# Fitting a nanobody to a phosphoesterase loop

A methionine in a surface loop lay at the center of this site on a phosphoesterase from Erysipelotrichales.

Target sequence: MKIGIISDTHNVLRNDVLEELQTCDYILHAGDIMKEEILEKLKKTAPLIVVKGNNDYLMLNEEEYFTLAGYRFYMVHQIGEKKDVDFYIYGHSHRYECYIQNGVQYLNPGSCGRKRFSLPLTYIILILNPNGYEIIQKDVQ

Starting nanobody sequence: QLQLVESGGGLVQAGGSMRLSCAASRNVANLIMGWHRQAPGKQRELVAKIQRTTTSYADSVKGRFTISRDNTKNTVYLQMNSLKVEDTAVYYCAALIGFLSEIYWGQGTQVTVSS

In silico complex, binder last:
């Protein structure tokens, strides 16, 4: 199962990112989409799970729990309380982050939309298998 | 599948009031429900939403519009007071469903505010 993980697009959906996402089984968006037209474009690209960011006035949940390929996920825009899951997905800082704490895989894809504070533009491709997973950082040029 | 039917729209003079209703075909008590509007030549915008008892509003309608729900009737309301000509739009009821963030839309009801 191939999962595209993006965040903090801020009204920008780049063509090379969109082309990669078209090959994914799911898209996860950790918030700060801003315009509804970007949300609708992503929904037409692949099955979308998305949470509300601080800059969103959209009909979105603030957090989501879900299971994909037998792995348990929690997604929220700003990292907060610990959760008993396999993957903890978040955004907000525009910084790529990937670490394990207490058996939980934390992932921040960074921003793939608008540059901020000279941070690189990034996103994640997550490959789920029955016996493990692979995390691929993608840099946007 | 969820069906949403809006009613209560029509013609009203500026400064007047109107209440819109949205009847749902099934229980929506645990869903985020919202009202959007689309004025001529403009993009559709969210004006009010409710989740359980928590409400929020667009800045353009704060203090004038009130969203509420009656879960015994599976109905969501939009009370619109102190109406302005700028509030003229088609008003859509919406429900957020499932973990795929799908929005179910009603057919819309026209609200026309005359000066």
């Amino acid at each position: 199962m191939k999962i595209g993980i993006i965040s903090d697009t801020h009204n920008v959906l780049r063509n090379d990112v969109l082309e990669e996402l078209q090959t994914c089984d799911y898209i996860l968006h950790a918030g700060d989409i801003m315009k509804e037209e970007i949300l609708e474009k992503l929904k037409k690209t692949a099955p979308l799970i998305v949470v509300k960011g601080n800059n969103d006035y959209l009909m979105l949940n603030e957090e989501e729990y879900f299971t994909l390929a037998g792995y348990r996920f929690y997604m929220v825009h700003q990292i907060g309380e610990k959760k008993d899951v396999d993957f903890y997905i978040y955004g907000h800082s525009h910084r790529y982050e990937c670490y394990i704490q207490n058996g939980v895989q934390y992932l921040n894809p960074g921003s793939c939309g608008r540059k901020r504070f000279s941070l690189p533009l990034t996103y994640i491709i997550l490959i789920l298998n029955p016996n493990g997973y692979e995390i691929i950082q993608k840099d946007v040029q | 599948q969820l069906q949403l039917v809006e009613s209560g729209g029509g013609l009203v003079q500026a400064g007047g009031s109107m209440r819109l209703s949205c009847a749902a075909s099934r229980n929506v008590a645990n869903l985020i429900m919202g009202w959007h509007r689309q004025a001529p030549g403009k993009q559709r915008e969210l004006v009010a939403k409710i989740q359980r008892t928590t409400t929020s509003y667009a800045d353009s309608v704060k203090g004038r519009f009130t969203i509420s729900r009656d879960n015994t009737k599976n109905t969501v309301y939009l009370q619109m007071n102190s109406l302005k000509v700028e509030d003229t739009a088609v008003y859509y009821c919406a429900a957020l469903i499932g973990f795929l963030s799908e929005i179910y839309w009603g057919q819309g009801t026209q609200v026309t505010v005359s000066s």

All structures and changes in binding described here were computed, and none was measured. Numbering runs sequentially along each chain and follows no antibody scheme.

At the start, that methionine, target Met59, was surrounded by binder Ile32, His36, Leu46, Ala94 and Leu96. The binder's CDR2 loop hydrogen-bonded to nearby target Tyr57 and Leu58, while CDR3 reached target Tyr26, Lys43 and Ile49. Each trial was built on and compared with the best design so far, called the baseline.

## 1. Ile32→Glu and Gly98→His

When Ile32→Glu and Gly98→His were introduced, predicted binding was greatly weakened. In CDR1, Ile32 had rested against target Met59 and Asn61, whereas Gly98 in CDR3 had no steady partner. The variant could not be placed reliably. A carboxylate beside the nonpolar methionine may have been costly, though the histidine could also have contributed.

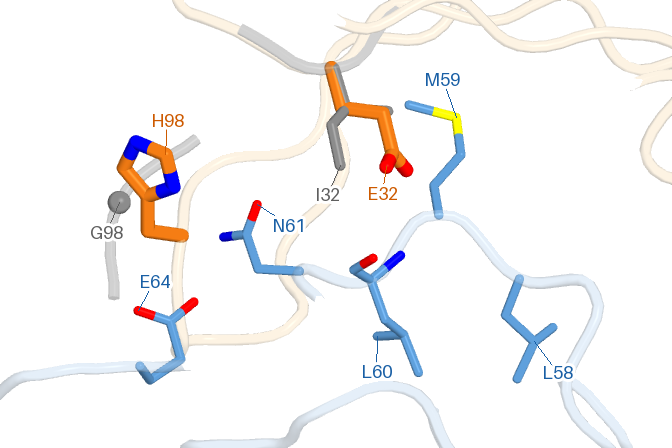
Ile32→Glu and Gly98→His laid onto the earlier pose, with old side chains gray, new ones orange, and target Leu58, Met59, Leu60, Asn61 and Glu64 blue. In every panel, a dashed line is a polar contact in that particular model; the description keeps to bonds found in a majority of the models.

## 2. Ile32→Leu

With Ile32→Leu, predicted binding moved upward, and this became the baseline. Leucine kept the contact with target Met59 and exchanged Asn61 for Leu60. Elsewhere, binder Gln51 gained a hydrogen bond to target Asn61, and binder Lys49 and Phe99 met target Tyr57 and Phe66, respectively, while Ala94 eased off the methionine. Branching farther from the backbone probably suited the loop's shape.

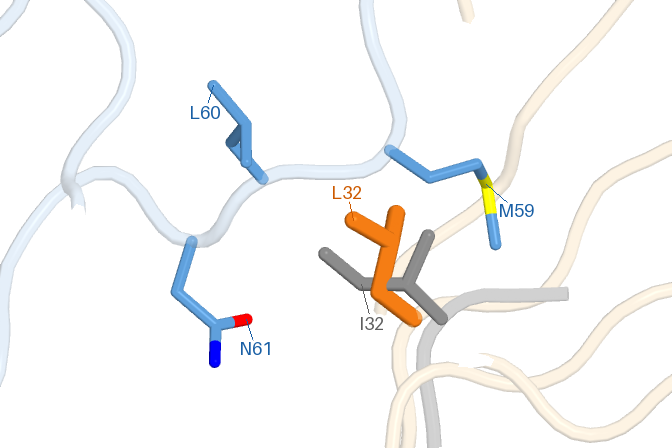
Ile32→Leu beside target Met59, Leu60 and Asn61.

## 3. Leu32→Phe and Leu100→Val

The predicted effect of Leu32→Phe with Leu100→Val was strongly unfavorable. Leu32 had lain against target Met59 and Leu60, and Leu100 in CDR3 against target Tyr26, but no dependable pose remained. Both replacements were hydrophobic, which pointed to shape: the ring may have been too large, the valine too short, or both.

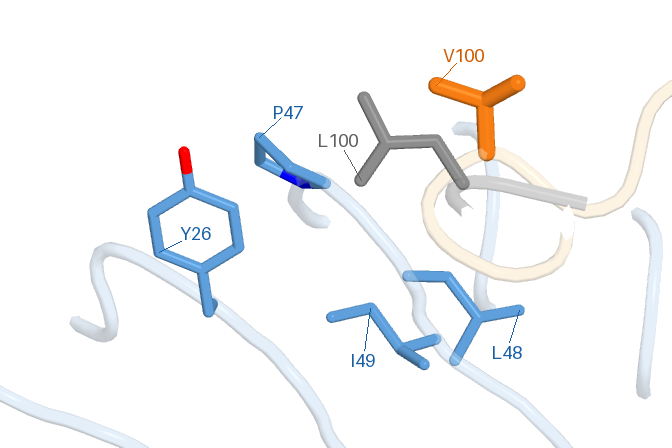
Leu100→Val beside target Tyr26, Pro47, Leu48 and Ile49.

## 4. Phe99→Arg

Engineered into the baseline, Phe99→Arg loosened predicted binding. This CDR3 phenylalanine had covered Ile49 and Phe66 on the target's strands, whereas arginine only grazed target Glu64. A passing approach to an opposite charge apparently did not repay the lost nonpolar packing.

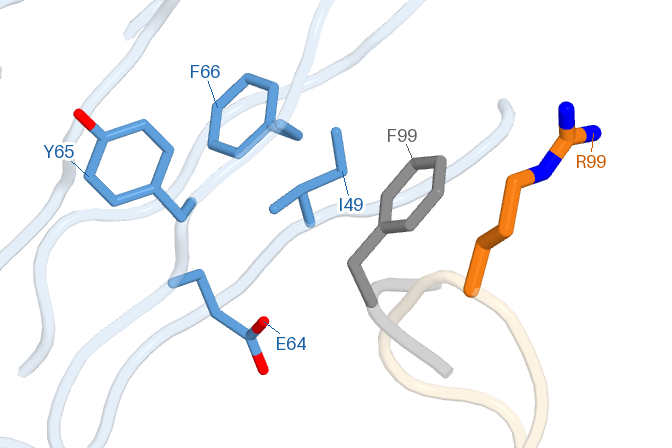
Phe99→Arg near target Ile49, Glu64, Tyr65 and Phe66.

## 5. Leu96→Tyr

When Leu96→Tyr was introduced, modelled binding was much weaker. Leu96 in CDR3 had nestled against target Met59 and Leu60, and with tyrosine the complex had no convincing arrangement. The long, rigid ring or its polar hydroxyl may have been hard to accommodate there.

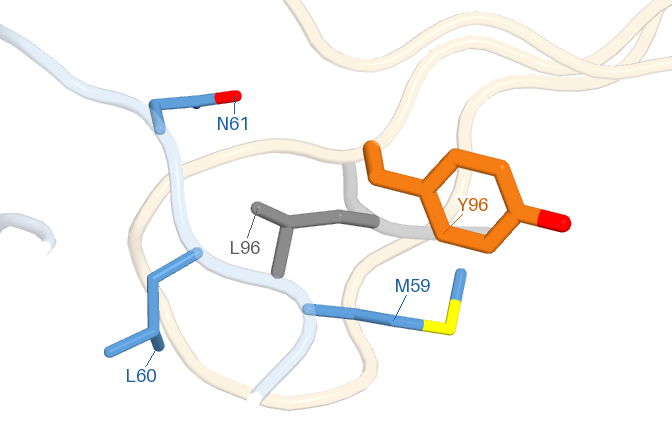
Leu96→Tyr beside target Met59, Leu60 and Asn61.

## 6. Ser56→Tyr

For Ser56→Tyr, the predicted direction of binding was sharply downward. Ser56 in CDR2 had made a backbone hydrogen bond to target Tyr57, and the variant's placement was uncertain. Even a backbone bond needs a side chain that permits close approach, and the bulky ring may have prevented it.

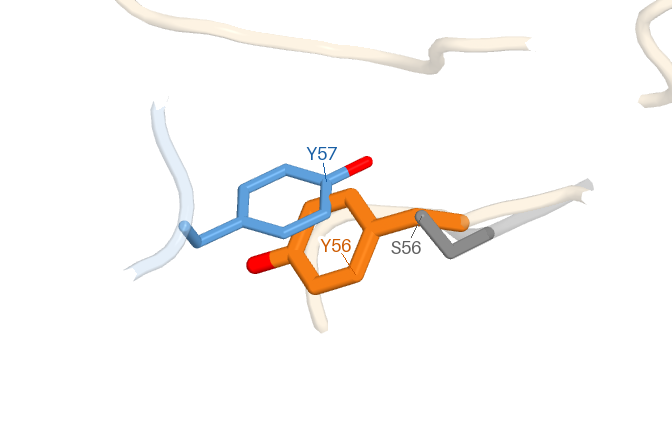
Ser56→Tyr laid onto the earlier pose, next to target Tyr57.

## 7. Leu96→Phe

Leu96→Phe had a strongly unfavorable effect on computed binding. Leucine's fit against target Met59 and Leu60 again gave way to an unreliable pose. Phenylalanine lacks tyrosine's hydroxyl, so comparison with trial 5 suggested that aromatic bulk was the shared problem.

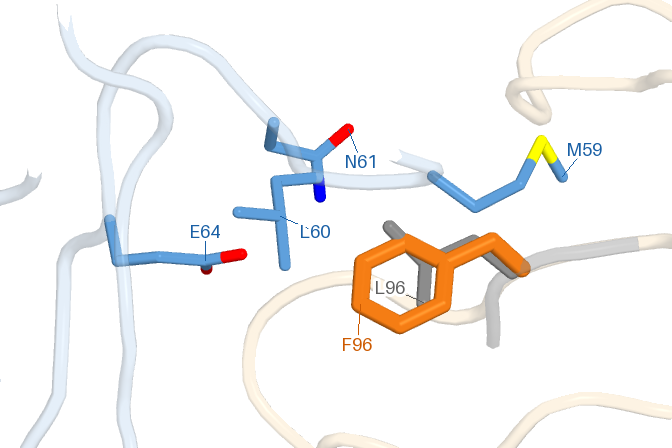
Leu96→Phe laid onto the earlier pose, with target Met59, Leu60, Asn61 and Glu64.

## 8. Met33→Asn and Ser101→Arg

Built into the baseline, Met33→Asn and Ser101→Arg greatly loosened predicted binding. Met33 in CDR1 had brushed target Met59, and Ser101 in CDR3 had made a backbone hydrogen bond to Lys43 on a target helix. No trustworthy pose emerged. Arginine may have been crowded or repelled by that lysine, but its effect could not be separated from the asparagine's.

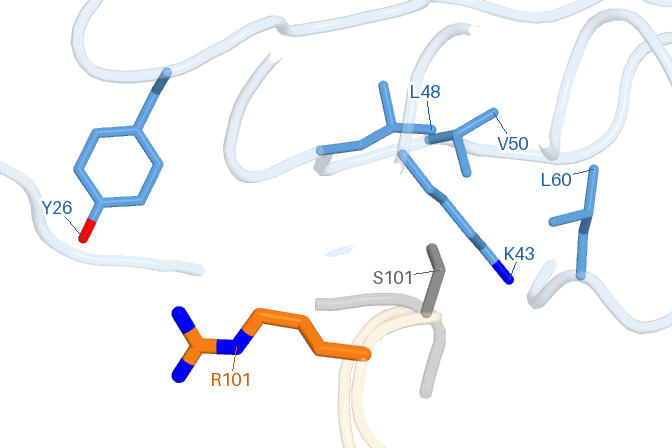
Ser101→Arg laid onto the earlier pose, among target Tyr26, Lys43, Leu48, Val50 and Leu60.

## 9. Met33→Val and Phe99→Pro

When Met33→Val and Phe99→Pro were introduced, predicted binding improved, and both were carried forward. Val33 still only brushed target Met59, and Pro99 kept the packing against target Ile49 and Phe66. Binder Arg44 gained a salt bridge to target Glu36, while binder Ile103 lost its packing against Met59. Proline may have stiffened CDR3 while preserving a nonpolar face, although neither mutation was tested alone.

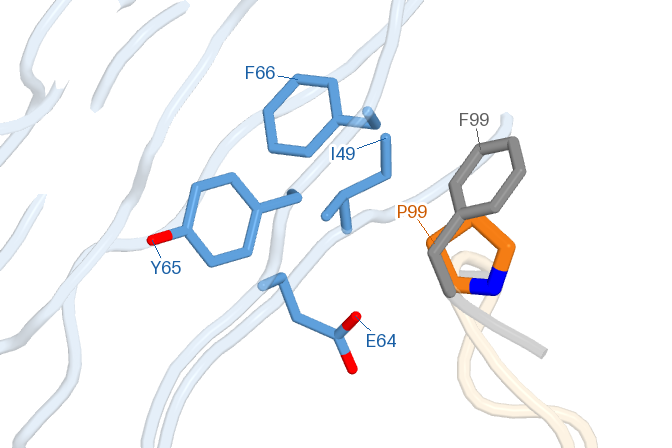
Phe99→Pro near target Ile49, Glu64, Tyr65 and Phe66.

## 10. Tyr57→Phe and Leu96→Val

With binder Tyr57→Phe and Leu96→Val, predicted binding stayed about level, and neither was kept. The binder's Tyr57 in CDR2 had made a backbone hydrogen bond to the target's Tyr57, which phenylalanine merely skimmed. Val96 retained target Met59 but no longer reached Leu60. A smaller aliphatic residue thus seemed tolerable where aromatic rings had not been.

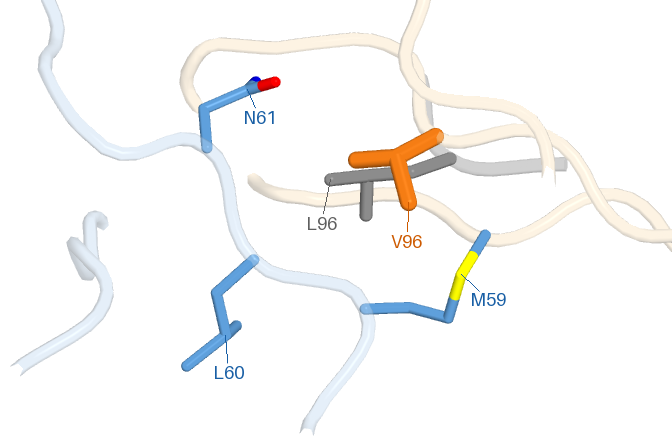
Leu96→Val beside target Met59, Leu60 and Asn61.

## 11. Gly34→Pro

The computed effect of Gly34→Pro on binding was severely unfavorable. Gly34, at the end of CDR1, had lightly touched target Met59, and the proline variant found no reliable placement. Proline restricts backbone angles and removes an amide hydrogen, so it may have distorted the binder beneath the methionine.

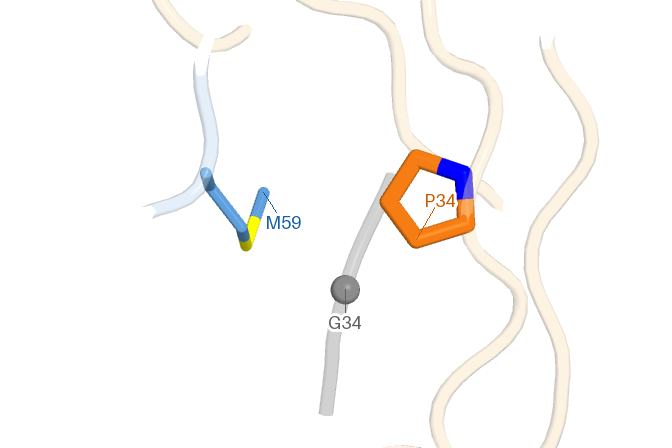
Gly34→Pro next to target Met59.

## 12. Gly34→Ile and Lys49→Ser

Engineered together, Gly34→Ile and Lys49→Ser made predicted binding far looser. Gly34 had sat just within reach of target Met59, while Lys49 in CDR2 had leaned on target Tyr57 and hydrogen-bonded to the Leu58 backbone. The new pose was uncertain. Isoleucine may have taken the methionine's space, and serine was probably too short to replace lysine.

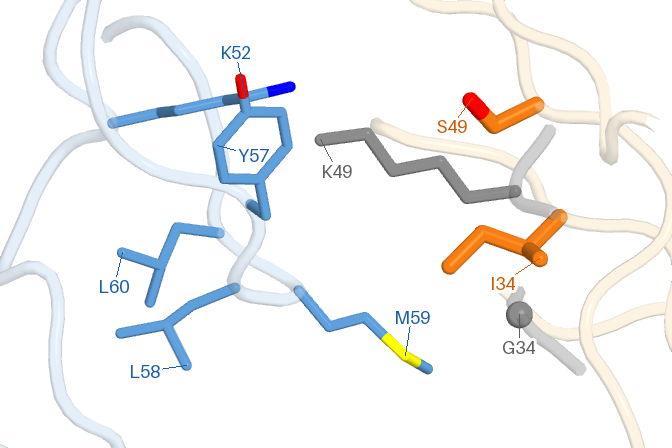
Lys49→Ser and Gly34→Ile with target Lys52, Tyr57, Leu58, Met59 and Leu60.

## 13. Arg52→Gly

When Arg52→Gly was introduced, predicted binding was essentially unchanged, and the baseline stood. Neither residue at this CDR2 position made a lasting contact with the target. The salt bridge from binder Arg44 to target Glu36 disappeared without evident cost, suggesting that it had contributed little.

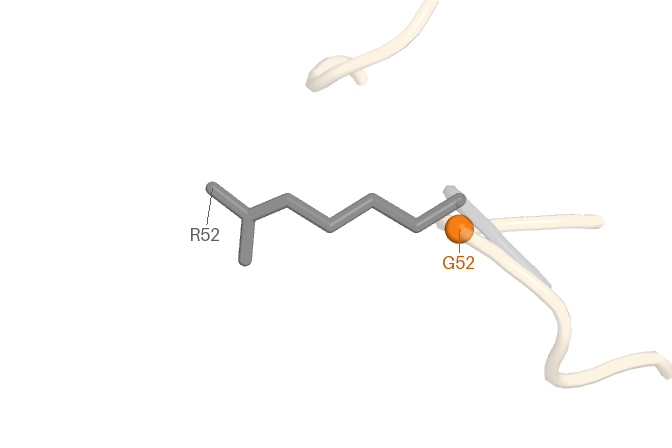
Arg52→Gly, with no target residue close enough to be drawn.

## 14. Gly34→Tyr and Ala58→Val

Gly34→Tyr with Ala58→Val sent predicted binding steeply downward. Tyr34 pressed on target Met59, which glycine had only grazed, but binder Leu32 lost both Met59 and Leu60. In CDR2, Val58 lacked alanine's backbone hydrogen bond to target Tyr57. Binder Lys49 also approached the like-charged target Lys52, and the salt bridge from binder Arg44 vanished. The new contact seemed to come at the expense of the surrounding fit, though either mutation could have been responsible.

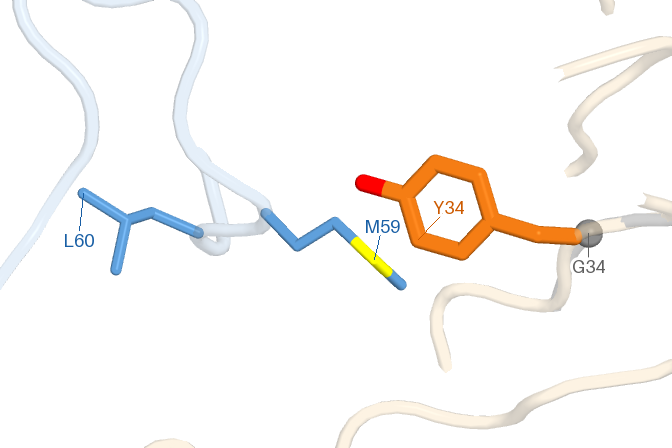
Gly34→Tyr near target Met59 and Leu60, with the old binder laid onto the new pose.

## 15. Leu32→Ile and Leu100→Asp

The predicted effect of Leu32→Ile with Leu100→Asp was highly unfavorable. Leu32 had contacted target Met59 and Leu60, and Leu100 target Tyr26 and Pro47; afterwards no pose was credible. Isoleucine reversed the mutation of trial 2, but it had supported an interface in the starting design. Placing a charged aspartate against a largely nonpolar patch therefore probably added to the damage.

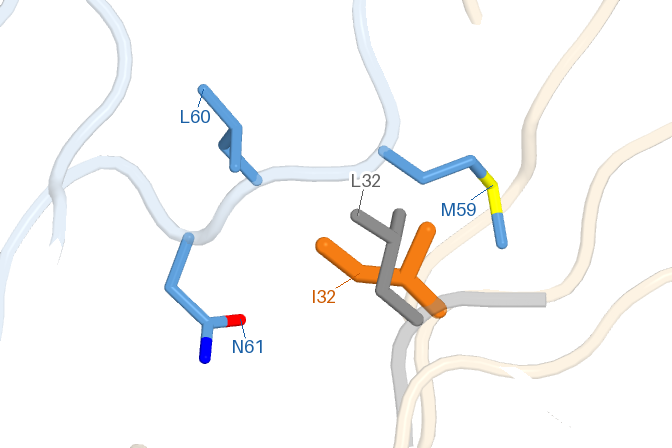
Leu32→Ile beside target Met59, Leu60 and Asn61.

## 16. Asn30→Thr and Ser56→Asp

Built into the baseline, Asn30→Thr and Ser56→Asp roughly preserved predicted binding and were not carried forward. Position 30 in CDR1 had no steady partner before or after. Asp56 kept the backbone hydrogen bond to target Tyr57 and also settled against that residue, as did binder Ala58. Set beside trial 6, this suggested that size mattered more than charge at position 56.

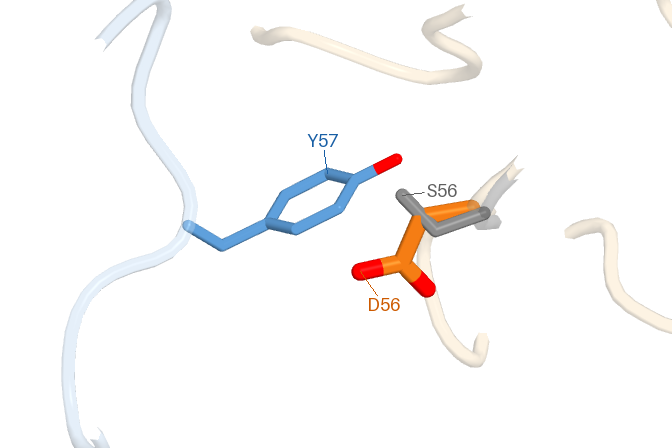
Ser56→Asp next to target Tyr57.

## 17. Leu100→Phe and Ser101→Asn

When Leu100→Phe and Ser101→Asn were introduced, predicted binding improved, giving a new baseline. Phe100 kept target Tyr26 and Pro47 and extended to Ile49. Asn101 retained the backbone hydrogen bond to target Lys43, added hydrogen bonds to Lys43 and the Met59 backbone, and lay against Lys43 and Val50.

Elsewhere, binder Leu96 reached target Asn61, and binder Ile103 regained target Met59 as binder Leu46 lost it. A broader ring plausibly covered more nonpolar surface while the compact amide linked the target's helix and loop, but their separate contributions were unknown.

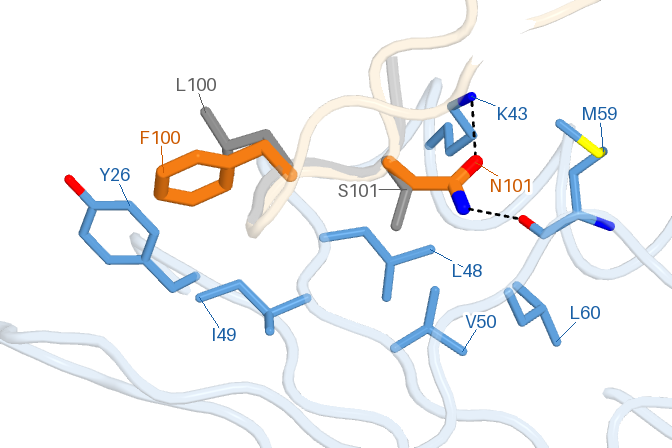
Ser101→Asn and Leu100→Phe among target Tyr26, Lys43, Ile49, Val50 and Met59.

## 18. Lys49→Met and Ala94→Ile

With Lys49→Met and Ala94→Ile, predicted binding fell sharply. Ile94 in CDR3 made fuller contact with target Met59 than alanine had. Met49, however, only skimmed that residue, giving up lysine's contact with target Tyr57 and its hydrogen bond to the Leu58 backbone. Binder Leu46, Ser56 and Tyr57 also lost their hold on target Tyr57. Removing lysine's amino group may have unseated CDR2, or the larger isoleucine may have displaced the target loop.

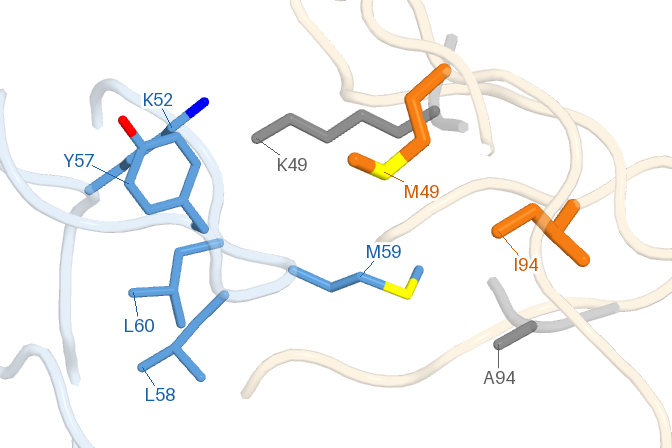
Lys49→Met and Ala94→Ile with target Lys52, Tyr57, Leu58, Met59 and Leu60.

## The resulting design and the target's preferences

The best design came from trial 17 and was predicted to bind far better than the start, with a confidently modelled interface. It carried Ile32→Leu, Met33→Val, Phe99→Pro, Leu100→Phe and Ser101→Asn.

Final sequence: QLQLVESGGGLVQAGGSMRLSCAASRNVANLLVGWHRQAPGKQRELVAKIQRTTTSYADSVKGRFTISRDNTKNTVYLQMNSLKVEDTAVYYCAALIGPFNEIYWGQGTQVTVSS

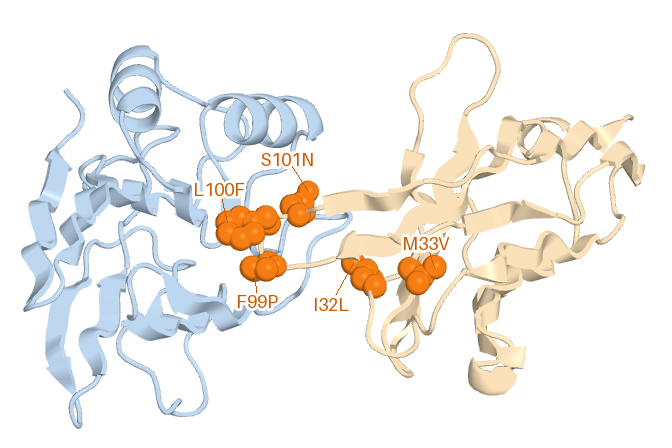
The whole final complex, with the target pale blue, the binder pale orange and side chains that differ from the start as orange spheres.

The predictions favored a close but uncrowded enclosure for target Met59, formed by binder Leu32, His36, Leu96 and Ile103. Leucine did best at position 32, position 96 suited a modest aliphatic side chain, and every variant that replaced Gly34 fared far worse.

Around target Tyr57 and Leu58, they favored packing by framework Leu46, a hydrogen-bonding lysine at binder position 49, and backbone hydrogen bonds from positions 56 to 58, with a small side chain at 56. Binder Gln51 supplied a polar partner for target Asn61. In CDR3, the preferred combination laid nonpolar Pro99 and Phe100 across the target's strands and offered Asn101 to target Lys43 and the Met59 backbone.

The predictions argued against aromatic rings at binder positions 56 and 96, proline at 34 and arginine at 99. Paired mutations cautioned, less certainly, against bulk at 32, 34 and 94 and charge at 32, 100 and 101. Extra contact with target Met59 was not favored when the neighboring packing and hydrogen bonds were lost along the way.